Stepwise mutation of a nanobody against a HicA family toxin

The target was an addiction module toxin of the HicA family from Candidatus Lloydbacteria.

Target sequence: MGEGYRRKINNCTPANVLSMFDRLGGFSTKECRRHTKVTHDKTSSATLVPRHSKINRHLLRDIIEDYLVAKLGFDEEEVYKNLKC

Starting nanobody, numbered sequentially along the chain: QVQLQESGGGLVQAGDSLRLSCAASGRTSSFATMGWFRQAPGKEREFVAASGSNTYYADSVKGRFTISRNNAKNTVYLQMNSLKPEDTAVYYCVANLLDLPLEELDPFMFFYWGQGTQVTVSS

Here is the predicted structure of the unmutated complex.
């Protein structure tokens, strides 16, 4: 679990991350100049996904662990299953 | 895990000054945006100030409050001068890894929040 997930987050694109939100469901997106804003429909809590080539792995880890899991209550294993990079 | 810890709040009289501090721990990399929100009793949280590539202030505090940072210490400060009773609130430190533009400086864009520090300004 830990080893495979570490490799998974090192090579993700913005498109991969946005697709993860789409597969999880309950999110809306708004494209902005330098970022896509992702909003959780039920709580209005939001984050940004950068529009450039690779997602910084520390940012992606924060999105998954701090935003999706800790703040929003998603199951960590289910989140990682929906992240297809 | 990231923790934001505010300090410097208290009870003061109108016209006084206070300086708030907020130190971030649990991360070695710095946040691109750090800032302050406040919440008065019975009101919604409102934006006060943010420091990133640009510095932004709410109109209600412009000219009275100054935000500054020490990036080596992962610390943000809010110098509050000419305090008014209307400034009475719990002040919350916030942070984001991304450099947020003005239109994204709302409470829903932050999931790193301090516990808050009470500022009370009496007449």
């Amino acid at each position: 679990m830990g080893e495979g997930y570490r490799r998974k987050i090192n090579n993700c694109t913005p498109a991969n991350v946005l697709s993860m939100f789409d597969r999880l469901g309950g999110f809306s997106t708004k494209e902005c100049r330098r970022h896509t804003k992702v909003t959780h429909d039920k709580t209005s809590s939001a984050t940004l996904v950068p529009r450039h080539s690779k997602i910084n792995r520390h940012l992606l880890r924060d999105i998954i662990e701090d935003y999706l899991v800790a703040k929003l209550g998603f199951d960590e294993e289910e989140v990682y299953k929906n992240l297809k990079c | 895990q990231v923790q934001l810890q505010e300090s410097g709040g208290g009870l003061v009289q109108a016209g006084d000054s206070l300086r708030l501090s907020c130190a971030a721990s649990g991360r070695t990399s710095s946040f691109a945006t750090m800032g302050w929100f406040r919440q008065a009793p019975g009101k919604e949280r409102e934006f006060v100030a943010a420091s990133g590539s640009n510095t932004y202030y709410a109109d209600s505090v412009k000219g009275r409050f100054t935000i500054s940072r020490n990036n080596a210490k992962n610390t943000v400060y809010l110098q509050m001068n000419s305090l008014k009773p209307e400034d009475t609130a719990v002040y919350y430190c916030v942070a984001n890894l991304l450099d947020l533009p003005l239109e994204e400086l709302d409470p829903f864009m932050f999931f790193y929040w301090g516990q808050g520090t009470q500022v009370t300004v009496s007449s």

All structures and outcomes were computed predictions, and none was confirmed by experiment.

In step 1, F108Q+F111N was checked in silico and looked like a large downgrade. In the binder's CDR3, F108 had rested on target S44 and S45 and shared a backbone hydrogen bond with target A46, while F111 lay against target D66, Y67 and K71. Replacing both rings with amides probably removed needed hydrophobic surface, but the variant could not be placed reliably on the target.

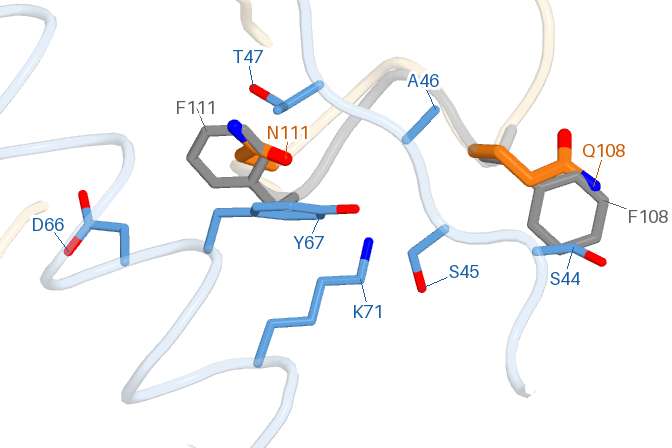
F108Q+F111N near target S44, A46, D66 and Y67, with old side chains gray, new ones orange and target residues blue. Dashes in these pictures mark polar contacts in a single prediction; only those that persist from model to model count as bonds in the text.

Step 2 assessed L100I+E104Q+F111D, which was predicted to fall far short of the baseline, still the starting design. Binder L100 had touched target L48, and binder E104 had formed a salt bridge with target K37. No dependable binding mode emerged. Glutamine cannot keep that ion pair, and aspartate at 111 would put a negative charge beside target D66, so either may have contributed.

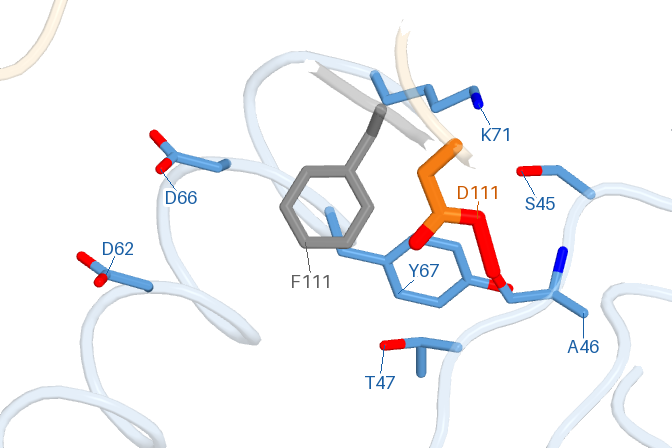
F111D beside target D62, D66, Y67 and K71.

Under R27K+L100R in step 3, predicted affinity moved sharply downward. R27, in the binder's CDR1, had paired with target D62. Lysine keeps the charge with a shorter reach, while arginine at 100 brings a charge to a nonpolar contact with target L48. The modelled complex was too uncertain to show which mattered.

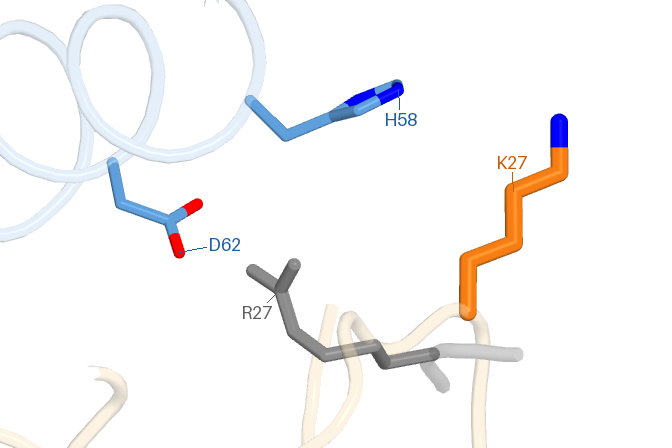
R27K near target H58 and D62, with the variant overlaid on the baseline pose.

Once R27E+L98A+F108W was in the sequence at step 4, expected affinity was much lower. The mutations reversed the charge facing target D62, trimmed a leucine that had covered target L48 and L59, and enlarged the ring beside target S44 and S45. Repulsion, lost packing and crowding were all plausible, but the variant had no trustworthy placement.

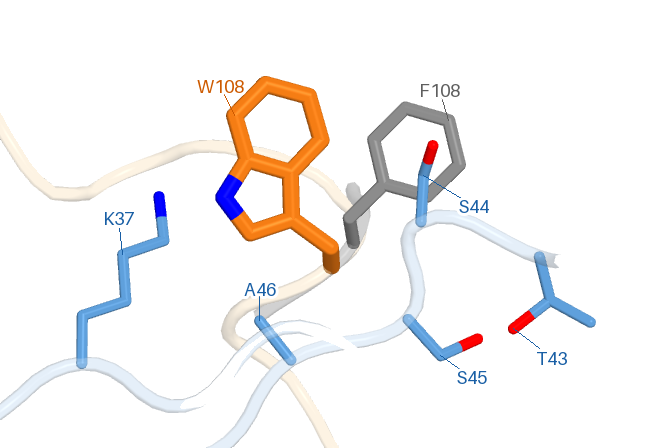
F108W near target S44, S45 and A46, superposed on the baseline pose.

In step 5, variant D99R+F111M was computationally annotated as affinity-lowering. Binder D99 had lacked a steady partner, and R99 only grazed target H35. Binder M111 kept the contact with target Y67 but not those with D66 and K71, suggesting that a flexible chain covered this helix less well than a ring. The charge reversal at 99 may also have counted.

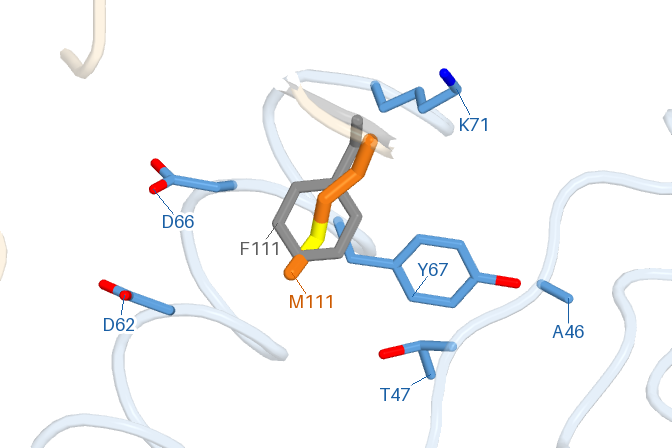
F111M beside target D66, Y67 and K71.

Checked in silico at step 6, F111N+Y112L looked like a severe downgrade. Binder Y112 had both leaned on and hydrogen-bonded to target D66, and a leucine side chain cannot supply that bond. The prediction settled on no clear orientation, possibly because both aromatic rings facing the target helix were gone.

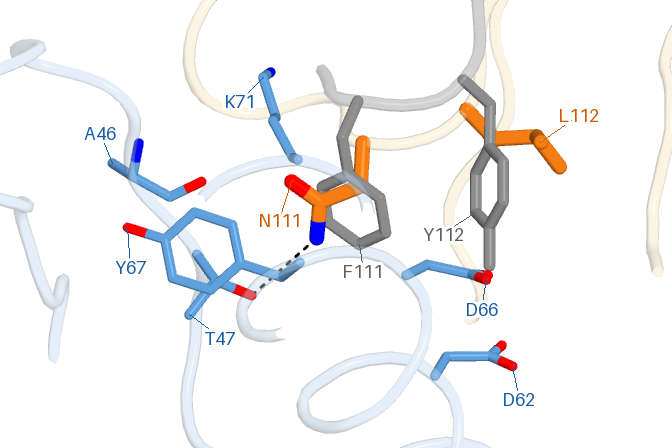
F111N+Y112L beside target D62, D66, Y67 and K71.

Step 7 assessed L100Y+F108T, and the modelled binder greatly underperformed the baseline. A bulkier ring replaced the leucine on target L48, and a small, branched threonine replaced the phenylalanine along target S44 to A46. Without a credible complex, contacts could not explain the result.

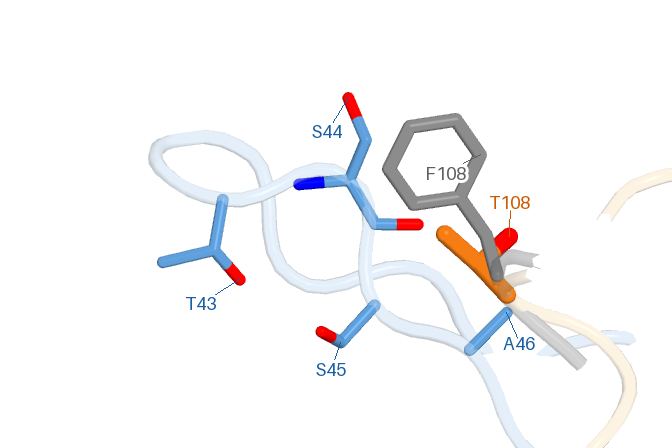
F108T near target T43 to A46, overlaid on the baseline pose.

Under R27S+E104R in step 8, computed affinity dropped steeply, and the starting design remained the baseline. Serine could not preserve the salt bridge with target D62, and arginine at 104 would face target K37 with a like charge. Poorer charge matching was a reasonable inference, although the variant's position was unresolved.

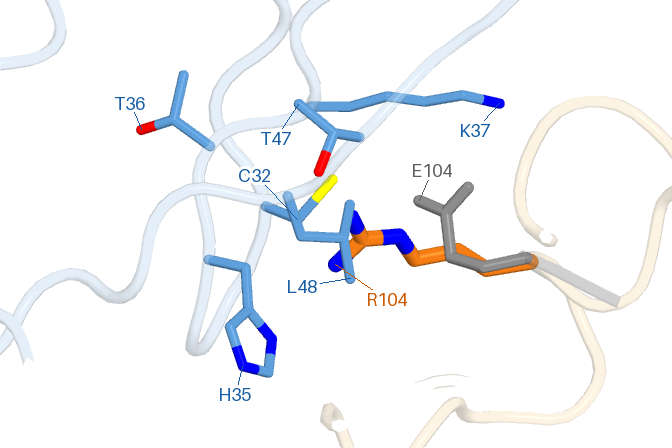
E104R near target H35, K37 and L48, superposed on the baseline pose.

Once G52S+P101D+F111Y was introduced in step 9, predicted affinity was higher, and this variant became the baseline. Binder Y111 kept a ring against target D66 and Y67, traded contact with target K71 for D62, and added hydrogen bonds to target T47 and D62. Where binder P101 had made no steady contact, D101 formed a salt bridge with target R34. Position 52, in CDR2, had no regular partner before or after.

Elsewhere, binder D99 engaged target R34 through a salt bridge and a backbone hydrogen bond, and binder Y112 settled against target D62. Binder L100 left target L48, and binder E104 left target K37. The added hydroxyl and the acids around target R34 were both plausible sources of the gain, but no mutation was tested alone.

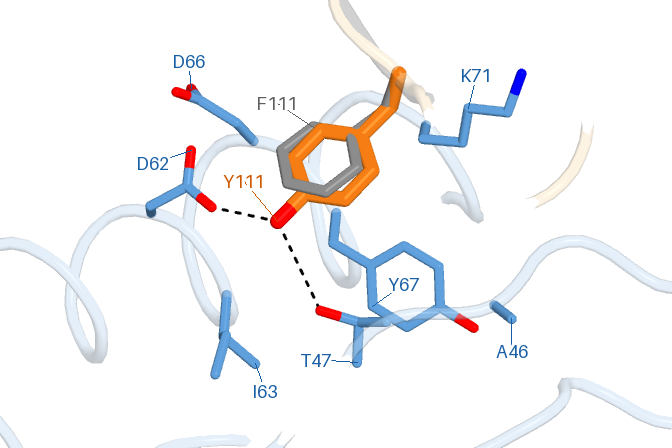
F111Y among target T47, D62, D66 and Y67.

In step 10, variant D99R+F108N was predicted to be affinity-lowering against the new baseline. Binder R99 gave up all of the aspartate's interactions with target R34 and merely brushed H35, consistent with a positive side chain being unsuited to a basic loop. Binder N108 retained target S44 and the backbone bond to A46, but not S45. The binder also lost a salt bridge from R27 to target D66 and the contact of E104 with target L48.

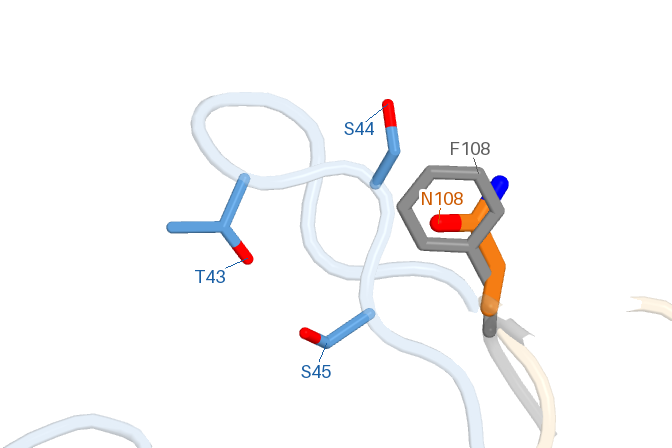
F108N beside target T43, S44 and S45.

D101S+F108L was checked in silico in step 11 and looked like a downgrade. Binder L108 reproduced the phenylalanine's contacts with target S44, S45 and A46, whereas neutral S101 lost the salt bridge to target R34. The missing ion pair was the more visible explanation, though the two mutations were not separated.

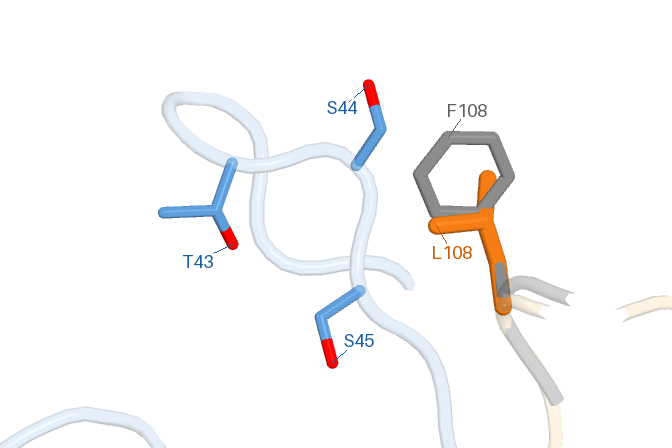
F108L beside target T43, S44 and S45.

Step 12 assessed R27A+E103D, which underperformed the baseline in the prediction. Binder R27 had bridged target D62 and D66 despite lying near the like charge of target R61, and alanine reached none of them. Position 103 had no steady contact with either acid in place, and binder M109 slipped off target K37. The arginine's attraction to the acidic helix may therefore have outweighed the nearby repulsion.

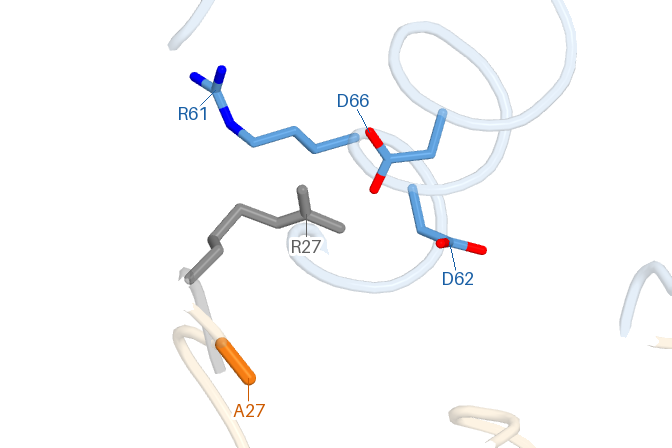
R27A facing target R61, D62 and D66.

Under R27Y+M109D in step 13, modelled affinity moved far downward. Binder M109 had stretched across target K37, A46, T47 and L48 on the strands. Burying a carboxylate there would probably be costly, and tyrosine at 27 also removed the charge facing the target helix. No reliable arrangement was obtained to check either idea.

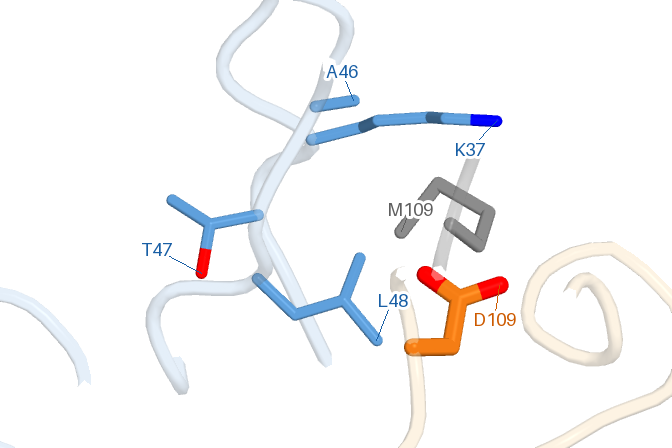
M109D beside target K37, A46, T47 and L48.

Once L98V+D99G+F108R was in the sequence at step 14, expected affinity was much lower. The shorter binder V98 touched target H35, L48 and L59 but no longer P50, and binder G99 lost target R34, only skimming H35. Binder R108 kept target S44 and the backbone bond to A46. Binder L100 regained target L48 as E104 left it, and binder Y112 separated from target D62. The decline may have combined losses at several sites.

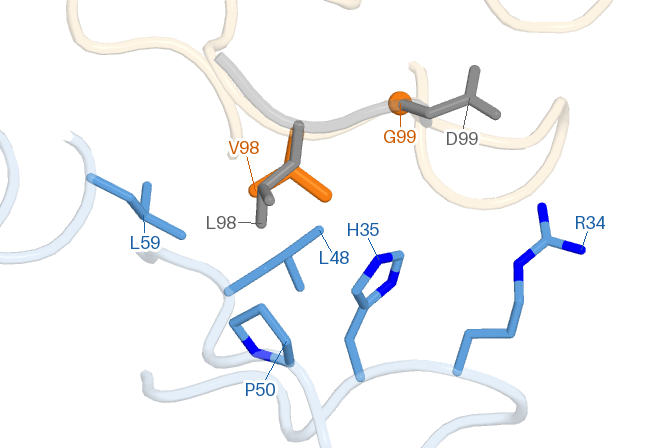
L98V+D99G near target R34, H35, L48, P50 and L59.

In step 15, variant N96H+D106E was computationally annotated as affinity-enhancing and became the baseline. Binder H96 made glancing contact with target L59, where asparagine had no steady partner, and binder E106 lost the aspartate's marginal contact with target K37. These direct contacts did not explain the gain. A shift of CDR3 was possible: binder L97 moved from target D62 to H58, and binder F108 moved from target S44 onto A46 and gained a backbone hydrogen bond with target K71. Binder R27 lost its bridge to target D66.

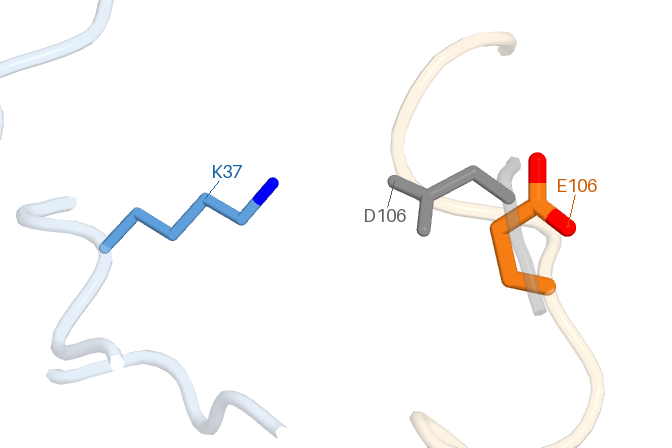
D106E near target K37.

Checked in silico in step 16, F108E+M109V looked like an upgrade and was carried forward. Binder F108 had contacted target A46 and K71, whereas E108 lay on target S44 and was hydrogen-bonded to A46, backbone to backbone. Such a bond needs no aromatic side chain. Binder V109 kept a nonpolar contact with target L48 while giving up A46.

Along the helix, binder R27 and L97 re-engaged target D62, the latter leaving target H58, and binder Y112 gained a hydrogen bond to target D66. Binder Y111 lost its bond to target T47 and its packing against D62. The benefit may have come from this resettling and could not be assigned to either mutation.

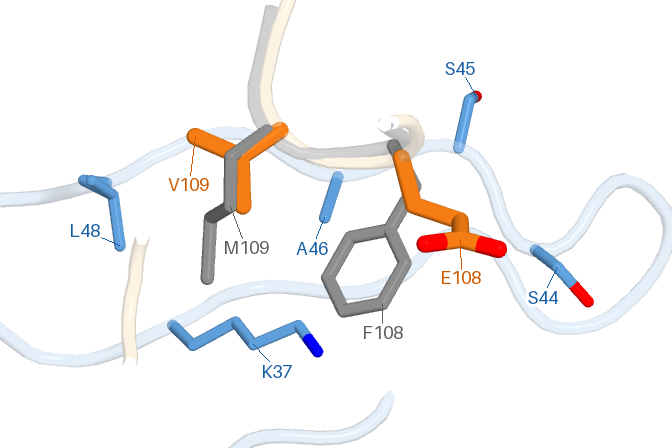
F108E+M109V near target S44, A46 and L48, with the previous binder overlaid on the new pose.

The best design overall carried G52S+N96H+P101D+D106E+F108E+M109V+F111Y. It was predicted to bind far better than the starting nanobody, with a confidently modelled interface.

Final sequence: QVQLQESGGGLVQAGDSLRLSCAASGRTSSFATMGWFRQAPGKEREFVAASSSNTYYADSVKGRFTISRNNAKNTVYLQMNSLKPEDTAVYYCVAHLLDLDLEELEPEVFYYWGQGTQVTVSS

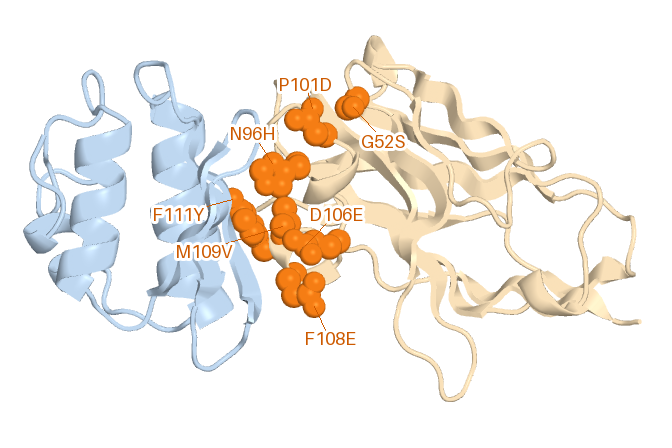
The whole final complex, with the target pale blue, the binder pale orange and side chains that differ from the start as orange spheres.

Taken together, the predictions favored a CDR3 that combined acidic, aliphatic and aromatic side chains. Acids suited the target's basic patch: in the final model, binder D99 and D101 paired with target R34, E106 paired with target K37, and E103 and E104 hydrogen-bonded to the target's R33 backbone and H35, respectively. Nonpolar binder residues L97, L98 and V109 covered target L48, P50 and L59 between them. The target helix bearing D62, D66 and Y67 was best served by tyrosines at binder positions 111 and 112 and arginine at 27 in CDR1. Binder position 108 supplied a backbone bond to target A46 and accepted glutamate, at least alongside V109.

The predictions disfavored variants that replaced binder R27, removed the ring at 111, took the acid from 99, 101 or 104, substituted L100, shortened L98 or put a charge at 109. Because every step combined mutations, these preferences remained inferences about individual positions.